User: The target is a resolvase/invertase-type recombinase catalytic domain-containing protein from the Terrabacteria group.

Target sequence: MSDTTAEPPPLVFLYDRHPGLRARAILNLRLDGCQNWAAARHWEIAGRWVDLGDDALTDHRRPGFDELVTFMAEIPGDRTKICLVHHWERLTRHGDRADYQRRVREAGGYIATTAATPPAAPCLGAALSRGESCPCGCTP

Starting minibinder sequence: NKDYYFRFPFNVKQMLQVLRRMFRENGGSMTIDELEKMLRILERFLKKLEEAEKENGKLSDSEEKDKEEVIKLYYEVKSQLNKLKRKEQ

All structures and binding outcomes here are predictions, with no measurement behind them.

What is the expected affinity change for the binder's F10→M design?

Model: A predicted decrease, so the starting design remains the incumbent. In the binder's first helix, F10 lies against target Q35, I45, G47 and R48, whereas methionine finds no lasting partner. A flexible chain probably cannot cover this patch as the flat ring does.

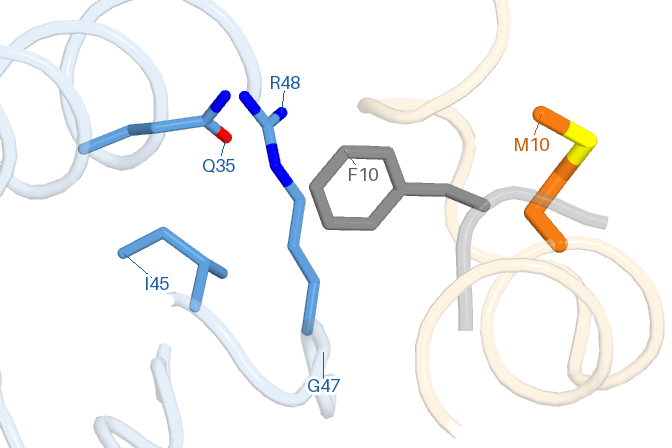
F10→M, with the old side chain in gray, the new one in orange, and target Q35, I45, G47 and R48 in blue. Only one of the repeated predictions is pictured each time, with dashes for its possible hydrogen bonds; the discussion ignores those that don't recur across predictions.

User: In the model, do F10→Y, E34→R and I41→L together tighten or loosen the complex?

Model: They loosen the modelled complex greatly and are dropped. Of the old ring's partners, binder Y10 keeps only target R48. On the binder's second helix, R34 gains a salt bridge to target D78, and L41 meets target F71, E74 and I75 just as isoleucine does. Poorer packing at position 10 may contribute, but the changes cannot be separated.

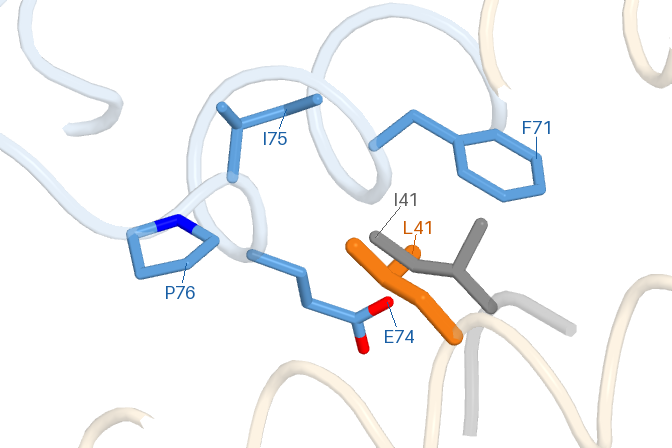
I41→L beside target F71, E74, I75 and P76.

User: What verdict would you give R7→N, V18→N and R21→K together?

Model: Strongly unfavourable; predicted binding falls sharply, and none is kept. Binder position 18 leaves target L11 and E44, and position 21 loses its salt bridge to that glutamate. The binder shifts, gaining some backbone hydrogen bonds but losing those from its N11 and Q14 to target R48 and I45. No single change can be blamed.

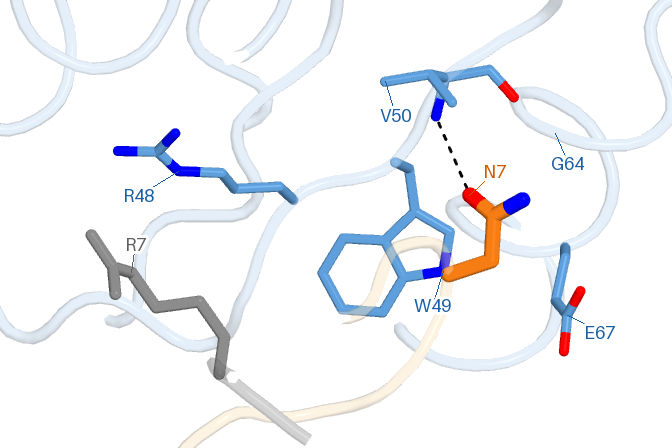
R7→N near target R48, W49 and V50, with the old binder laid onto the new pose.

User: Following V18→I, how does the binder compare with the incumbent?

Model: It is predicted to bind better and becomes the incumbent. Isoleucine at this first-helix position keeps valine's contacts with target L11 and E44 and also reaches A46. Its extra carbon plausibly fills a small, partly hydrophobic space.

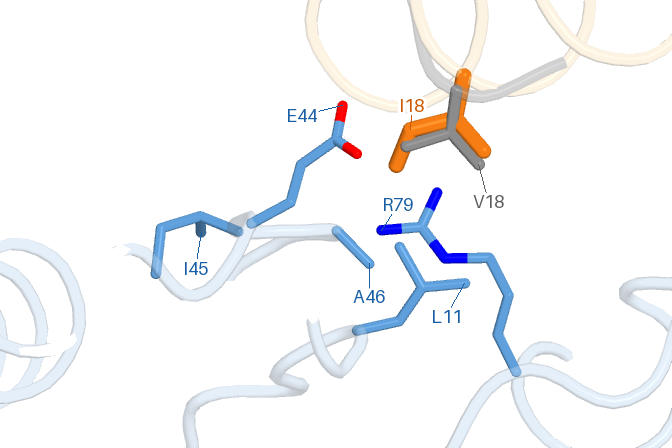
V18→I among target L11, E44, I45 and A46.

User: What affinity change is expected from I41→V?

Model: None to speak of is predicted, so I41 stays. The shorter valine still touches target F71 and E74 but no longer reaches I75, which suggests that this particular contact is dispensable.

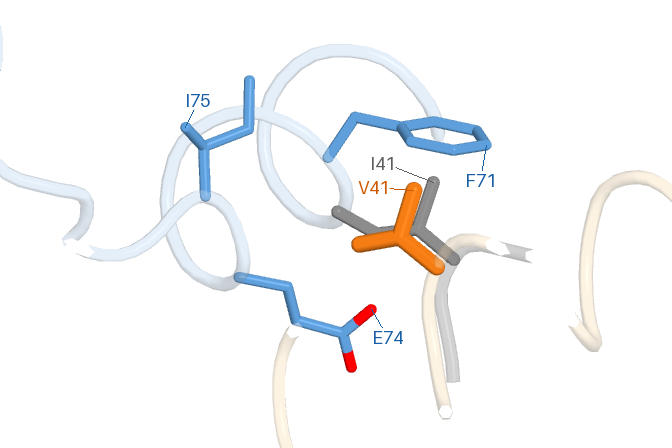
I41→V facing target F71, E74 and I75.

User: Do F8→M, P9→T and Q14→N tighten or loosen the modelled complex?

Model: They tighten it in the model, and all three join I18 in the new incumbent. Binder positions 8 and 9 have no persistent target contact before or after. Binder N14 stays against target A46 but lacks glutamine's hydrogen bond to the target I45 backbone. Elsewhere, binder D3 gains a salt bridge to target R24 and binder F10 regains target Q35, while binder K2 and F6 lose contacts. Removing proline may steady the first helix, but no change is tested alone.

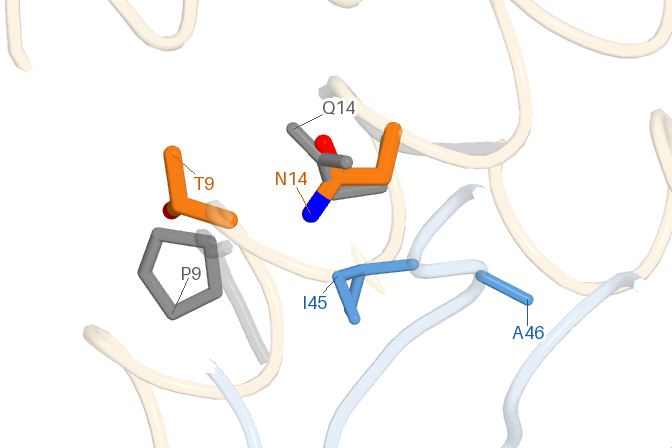
Q14→N and P9→T, with target I45 and A46.

User: What is your verdict on S29→T?

Model: Neutral; predicted binding is flat, and S29 stays. At the end of the binder's first helix, neither small hydroxyl side chain engages the target consistently.

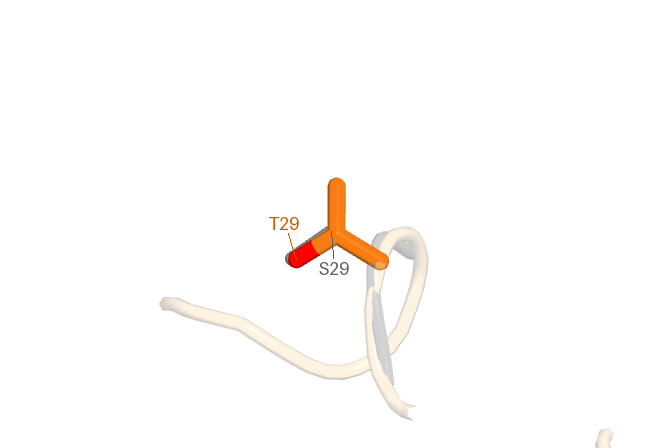
S29→T, with no target residue near enough to draw.

User: How does a design with N11→D compare with the incumbent?

Model: It is predicted to bind far worse and is discarded. Binder N11, in the first helix, rests against target G47 and hydrogen-bonds to the backbone of target R48. Aspartate does neither, and the binder moves. Asparagine's amide can donate a hydrogen bond, whereas charged aspartate only accepts them and is costly to take out of water, which may explain the loss.

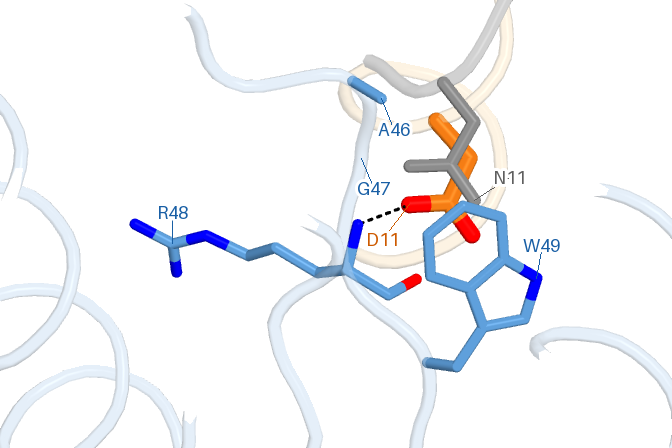
N11→D alongside target A46, G47, R48 and W49.

User: What should R44→A do to affinity?

Model: Little is expected to change, so R44 remains. This arginine on the binder's second helix touches target F71 and forms a salt bridge with target E74. Alanine keeps only the F71 contact, so the bridge seems to add little, as is common for charge pairs exposed to water.

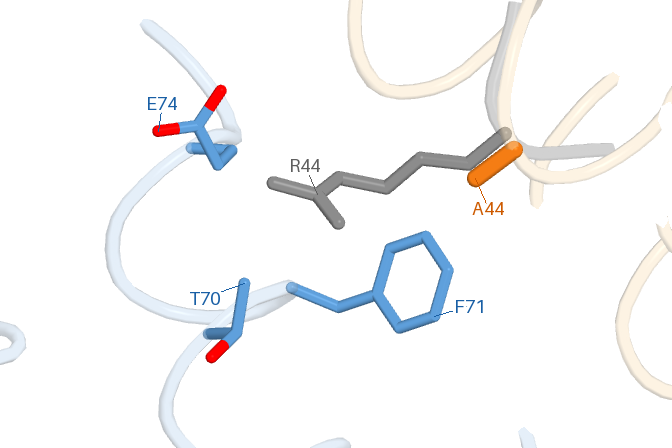
R44→A near target T70, F71 and E74.

User: In the model, does I18→L tighten or loosen the complex?

Model: It loosens the modelled complex, so I18 stays. Leucine retains target L11 but trades target E44 and A46 for I75. Since the isomers are equal in size, shape is the likely cause: branching next to the backbone, as in isoleucine and valine, may direct the side chain toward target E44.

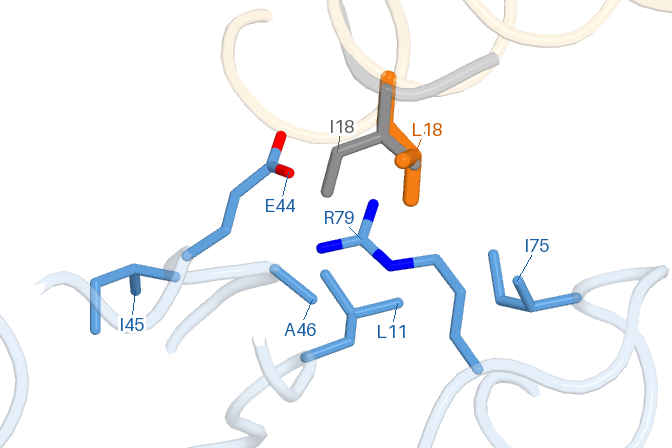
I18→L among target L11, E44, A46 and I75.

User: How would you judge M30→Q?

Model: Neutral; computed binding holds level, and the incumbent stands. M30, in a binder loop, leans on target P76, and glutamine lets go. Binder M38 picks up that proline instead, which may compensate.

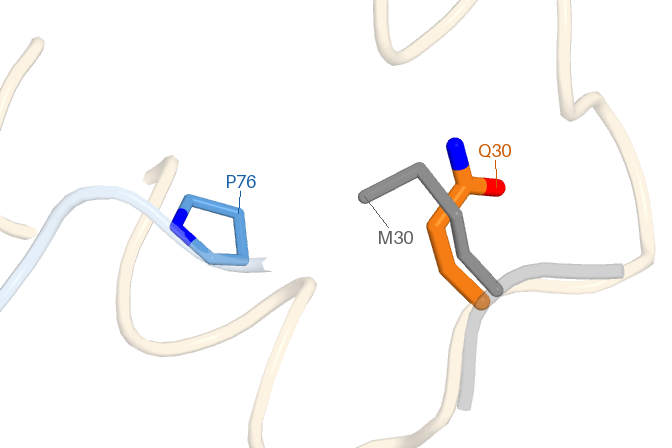
M30→Q next to target P76.

User: Following R7→F, how does the binder compare with the incumbent?

Model: It is predicted to bind comparably, so R7 stays. From the first helix, arginine touches target V50, while phenylalanine also reaches target L27, N28, L31 and R48. Meanwhile binder F10 loses target Q35, and binder N14 loses target A46. These effects may cancel; a broader footprint need not be an improvement.

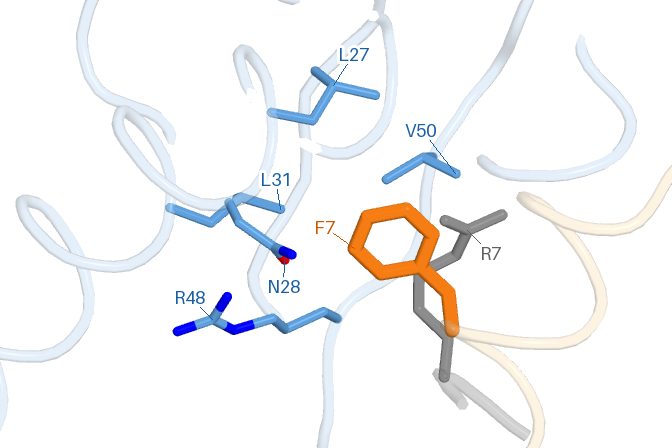
R7→F with target L27, N28, L31, R48 and V50.

User: What is the expected affinity change for R21→E, R40→H and I41→L together?

Model: A large predicted decrease, and the design is set aside. Binder R21 forms a salt bridge with target E44, whereas E21 puts a negative charge beside it. Binder position 40 only grazes target E74 either way, and binder L41 keeps isoleucine's partners. Charge repulsion is a plausible cause, but I41→L also appears in an earlier design that fares badly and may share the blame.

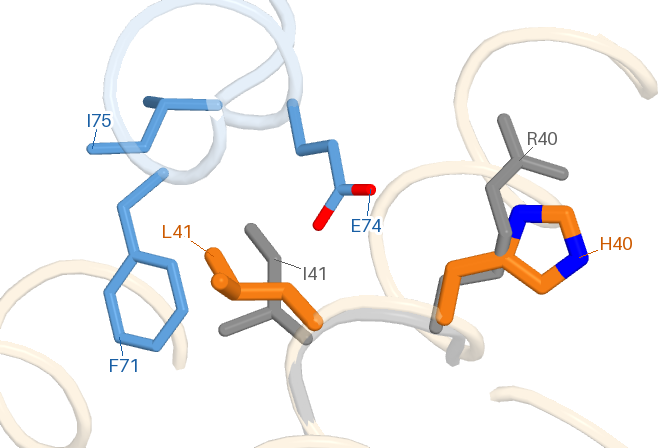
I41→L and R40→H beside target F71, E74 and I75.

User: Does R21→K alone tighten or loosen the modelled complex?

Model: Neither; modelled binding is about the same, and R21 stays. Lysine gives up the salt bridge to target E44 but also escapes the like charge of target R79, possibly an even trade. This suggests that R21→K by itself does not explain the earlier loss alongside R7→N and V18→N.

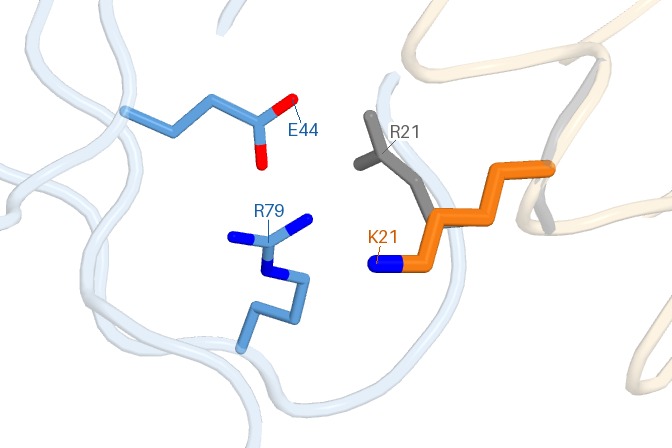
R21→K near target E44 and R79.

User: What verdict would you give E34→Q, R40→H and I41→K?

Model: Strongly unfavourable; predicted binding drops steeply, so none carries forward. Binder Q34 loses target P76, and binder H40 has no stable partner. Binder K41 forms a salt bridge with target E74 but abandons target F71 and I75. Putting a charge at this hydrophobic patch is a likely cost, although its effect is not isolated.

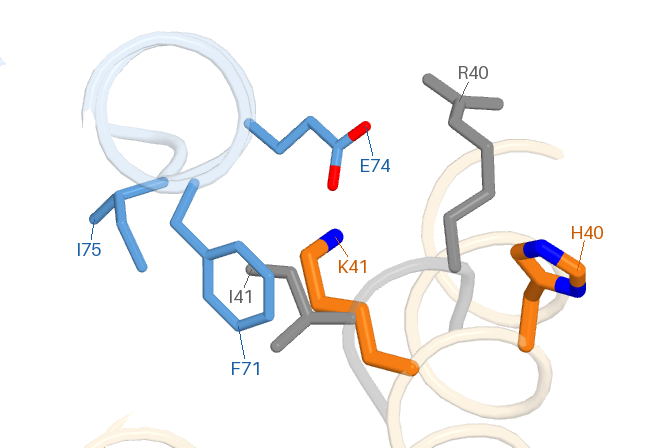
I41→K and R40→H facing target F71, E74 and I75.

User: With D3→S, F10→Y and I41→V, how does the design compare with the incumbent?

Model: It is predicted to bind worse and is dropped. Early in the binder's first helix, S3 loses aspartate's salt bridge to target R24. Binder Y10 still covers target I45, G47 and R48 and hydrogen-bonds to Q35, while binder V41 again misses target I75. Because I41→V alone is neutral in an earlier design, suspicion falls on the other two changes.

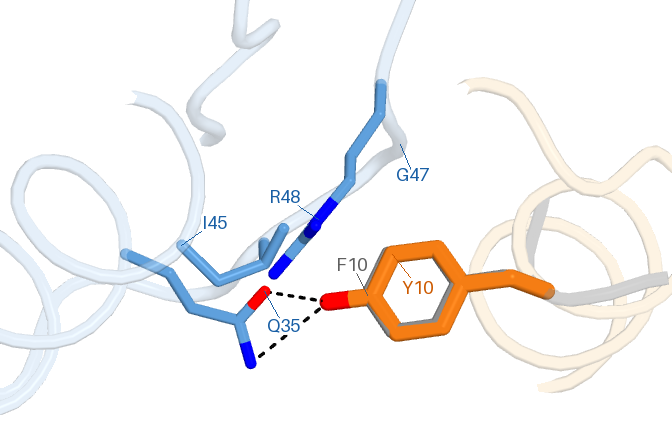
F10→Y against target Q35, I45, G47 and R48.

User: What affinity change is expected for F45→Y?

Model: No appreciable one is predicted, and F45 remains. Either ring on the binder's second helix sits against target F71, and the added hydroxyl finds no new partner on the target.

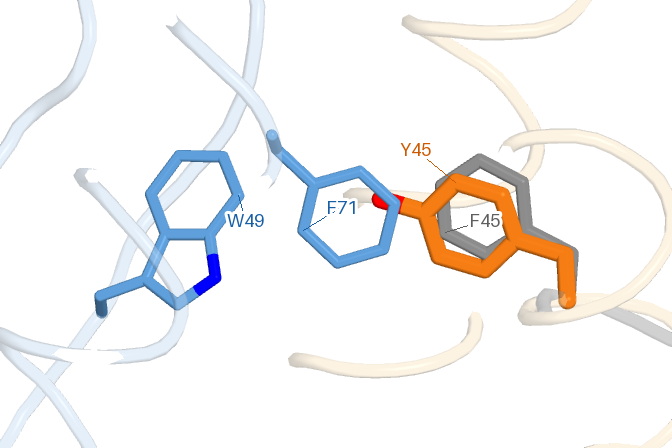
F45→Y near target W49 and F71.

User: Does K37→R tighten or loosen the complex in the model?

Model: Neither; the modelled complex is about as tight, so K37 stays. Lysine on the second helix touches target E74. Arginine adds target P76 and hydrogen bonds to the backbone of target A73, E74 and I75. However, it approaches the positive target K81, and binder D3 loses its salt bridge to target R24, which may offset those gains.

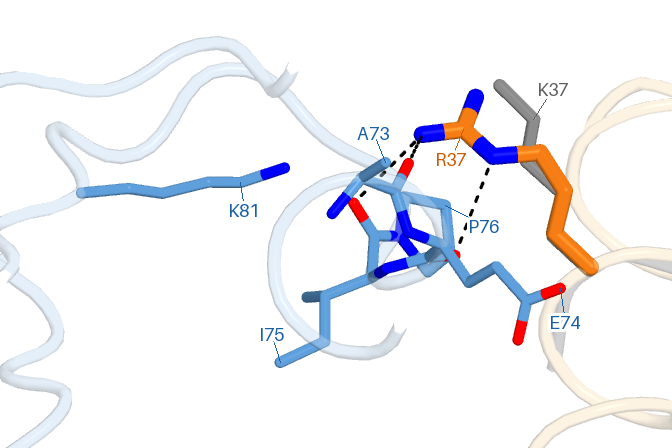
K37→R with target A73, E74, I75, P76 and K81.

User: What is your verdict on N11→L?

Model: Strongly unfavourable; predicted binding is much weaker, and N11 is retained. Leucine meets target W49 and F71 but gives up target G47 and the hydrogen bond to the R48 backbone. Like aspartate, it has no side-chain donor, so both results suggest that this site needs asparagine's hydrogen bonding.

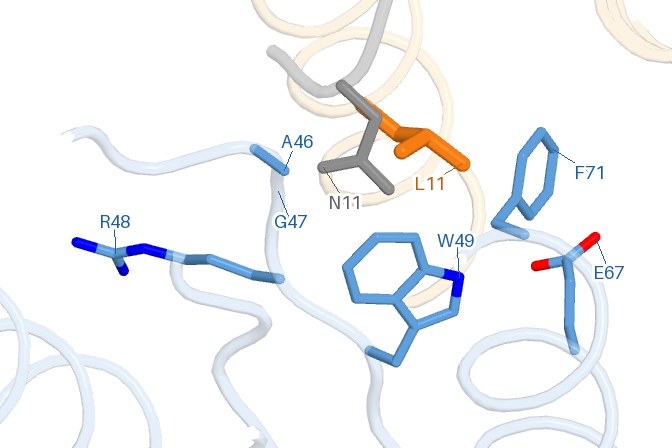
N11→L among target G47, R48, W49 and F71.

User: Which design is best overall, and what does this target want from a binder?

Model: The best design carries F8→M, P9→T, Q14→N and V18→I. It is predicted to bind better than the start, and its interface is modelled with confidence.

Final sequence: NKDYYFRMTFNVKNMLQILRRMFRENGGSMTIDELEKMLRILERFLKKLEEAEKENGKLSDSEEKDKEEVIKLYYEVKSQLNKLKRKEQ

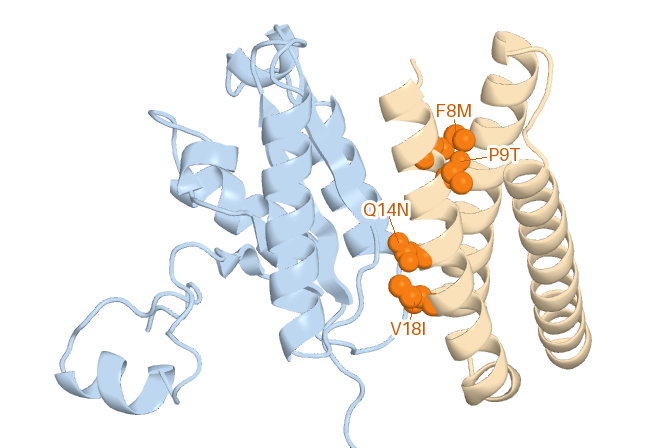
The whole final complex, with the target in pale blue, the binder in pale orange and the side chains that differ from the start as orange spheres.

The predictions favour a first helix that fits closely along target E44 to R48. Binder position 10 prefers phenylalanine, lying over target I45, G47 and R48. Position 11 prefers asparagine, a neutral amide that bonds to the target backbone. Position 18 prefers isoleucine to valine or leucine, apparently for its fit against target L11, E44 and A46. Binder M8, T9 and N14 are supported only as a group.

On the second helix, the predictions favour isoleucine or valine at position 41, against target F71, and accept phenylalanine or tyrosine at 45. Binder positions 7, 29, 30, 37 and 44 tolerate the changes tried, even when contacts come or go, and position 21 accepts arginine or lysine.

The clearest changes to avoid are N11→D and N11→L, followed by F10→M and I18→L. Tyrosine at 10, asparagine at 18, glutamate at 21, leucine or lysine at 41, and removal of binder D3 also look risky in the predictions, though that evidence comes only from combined changes.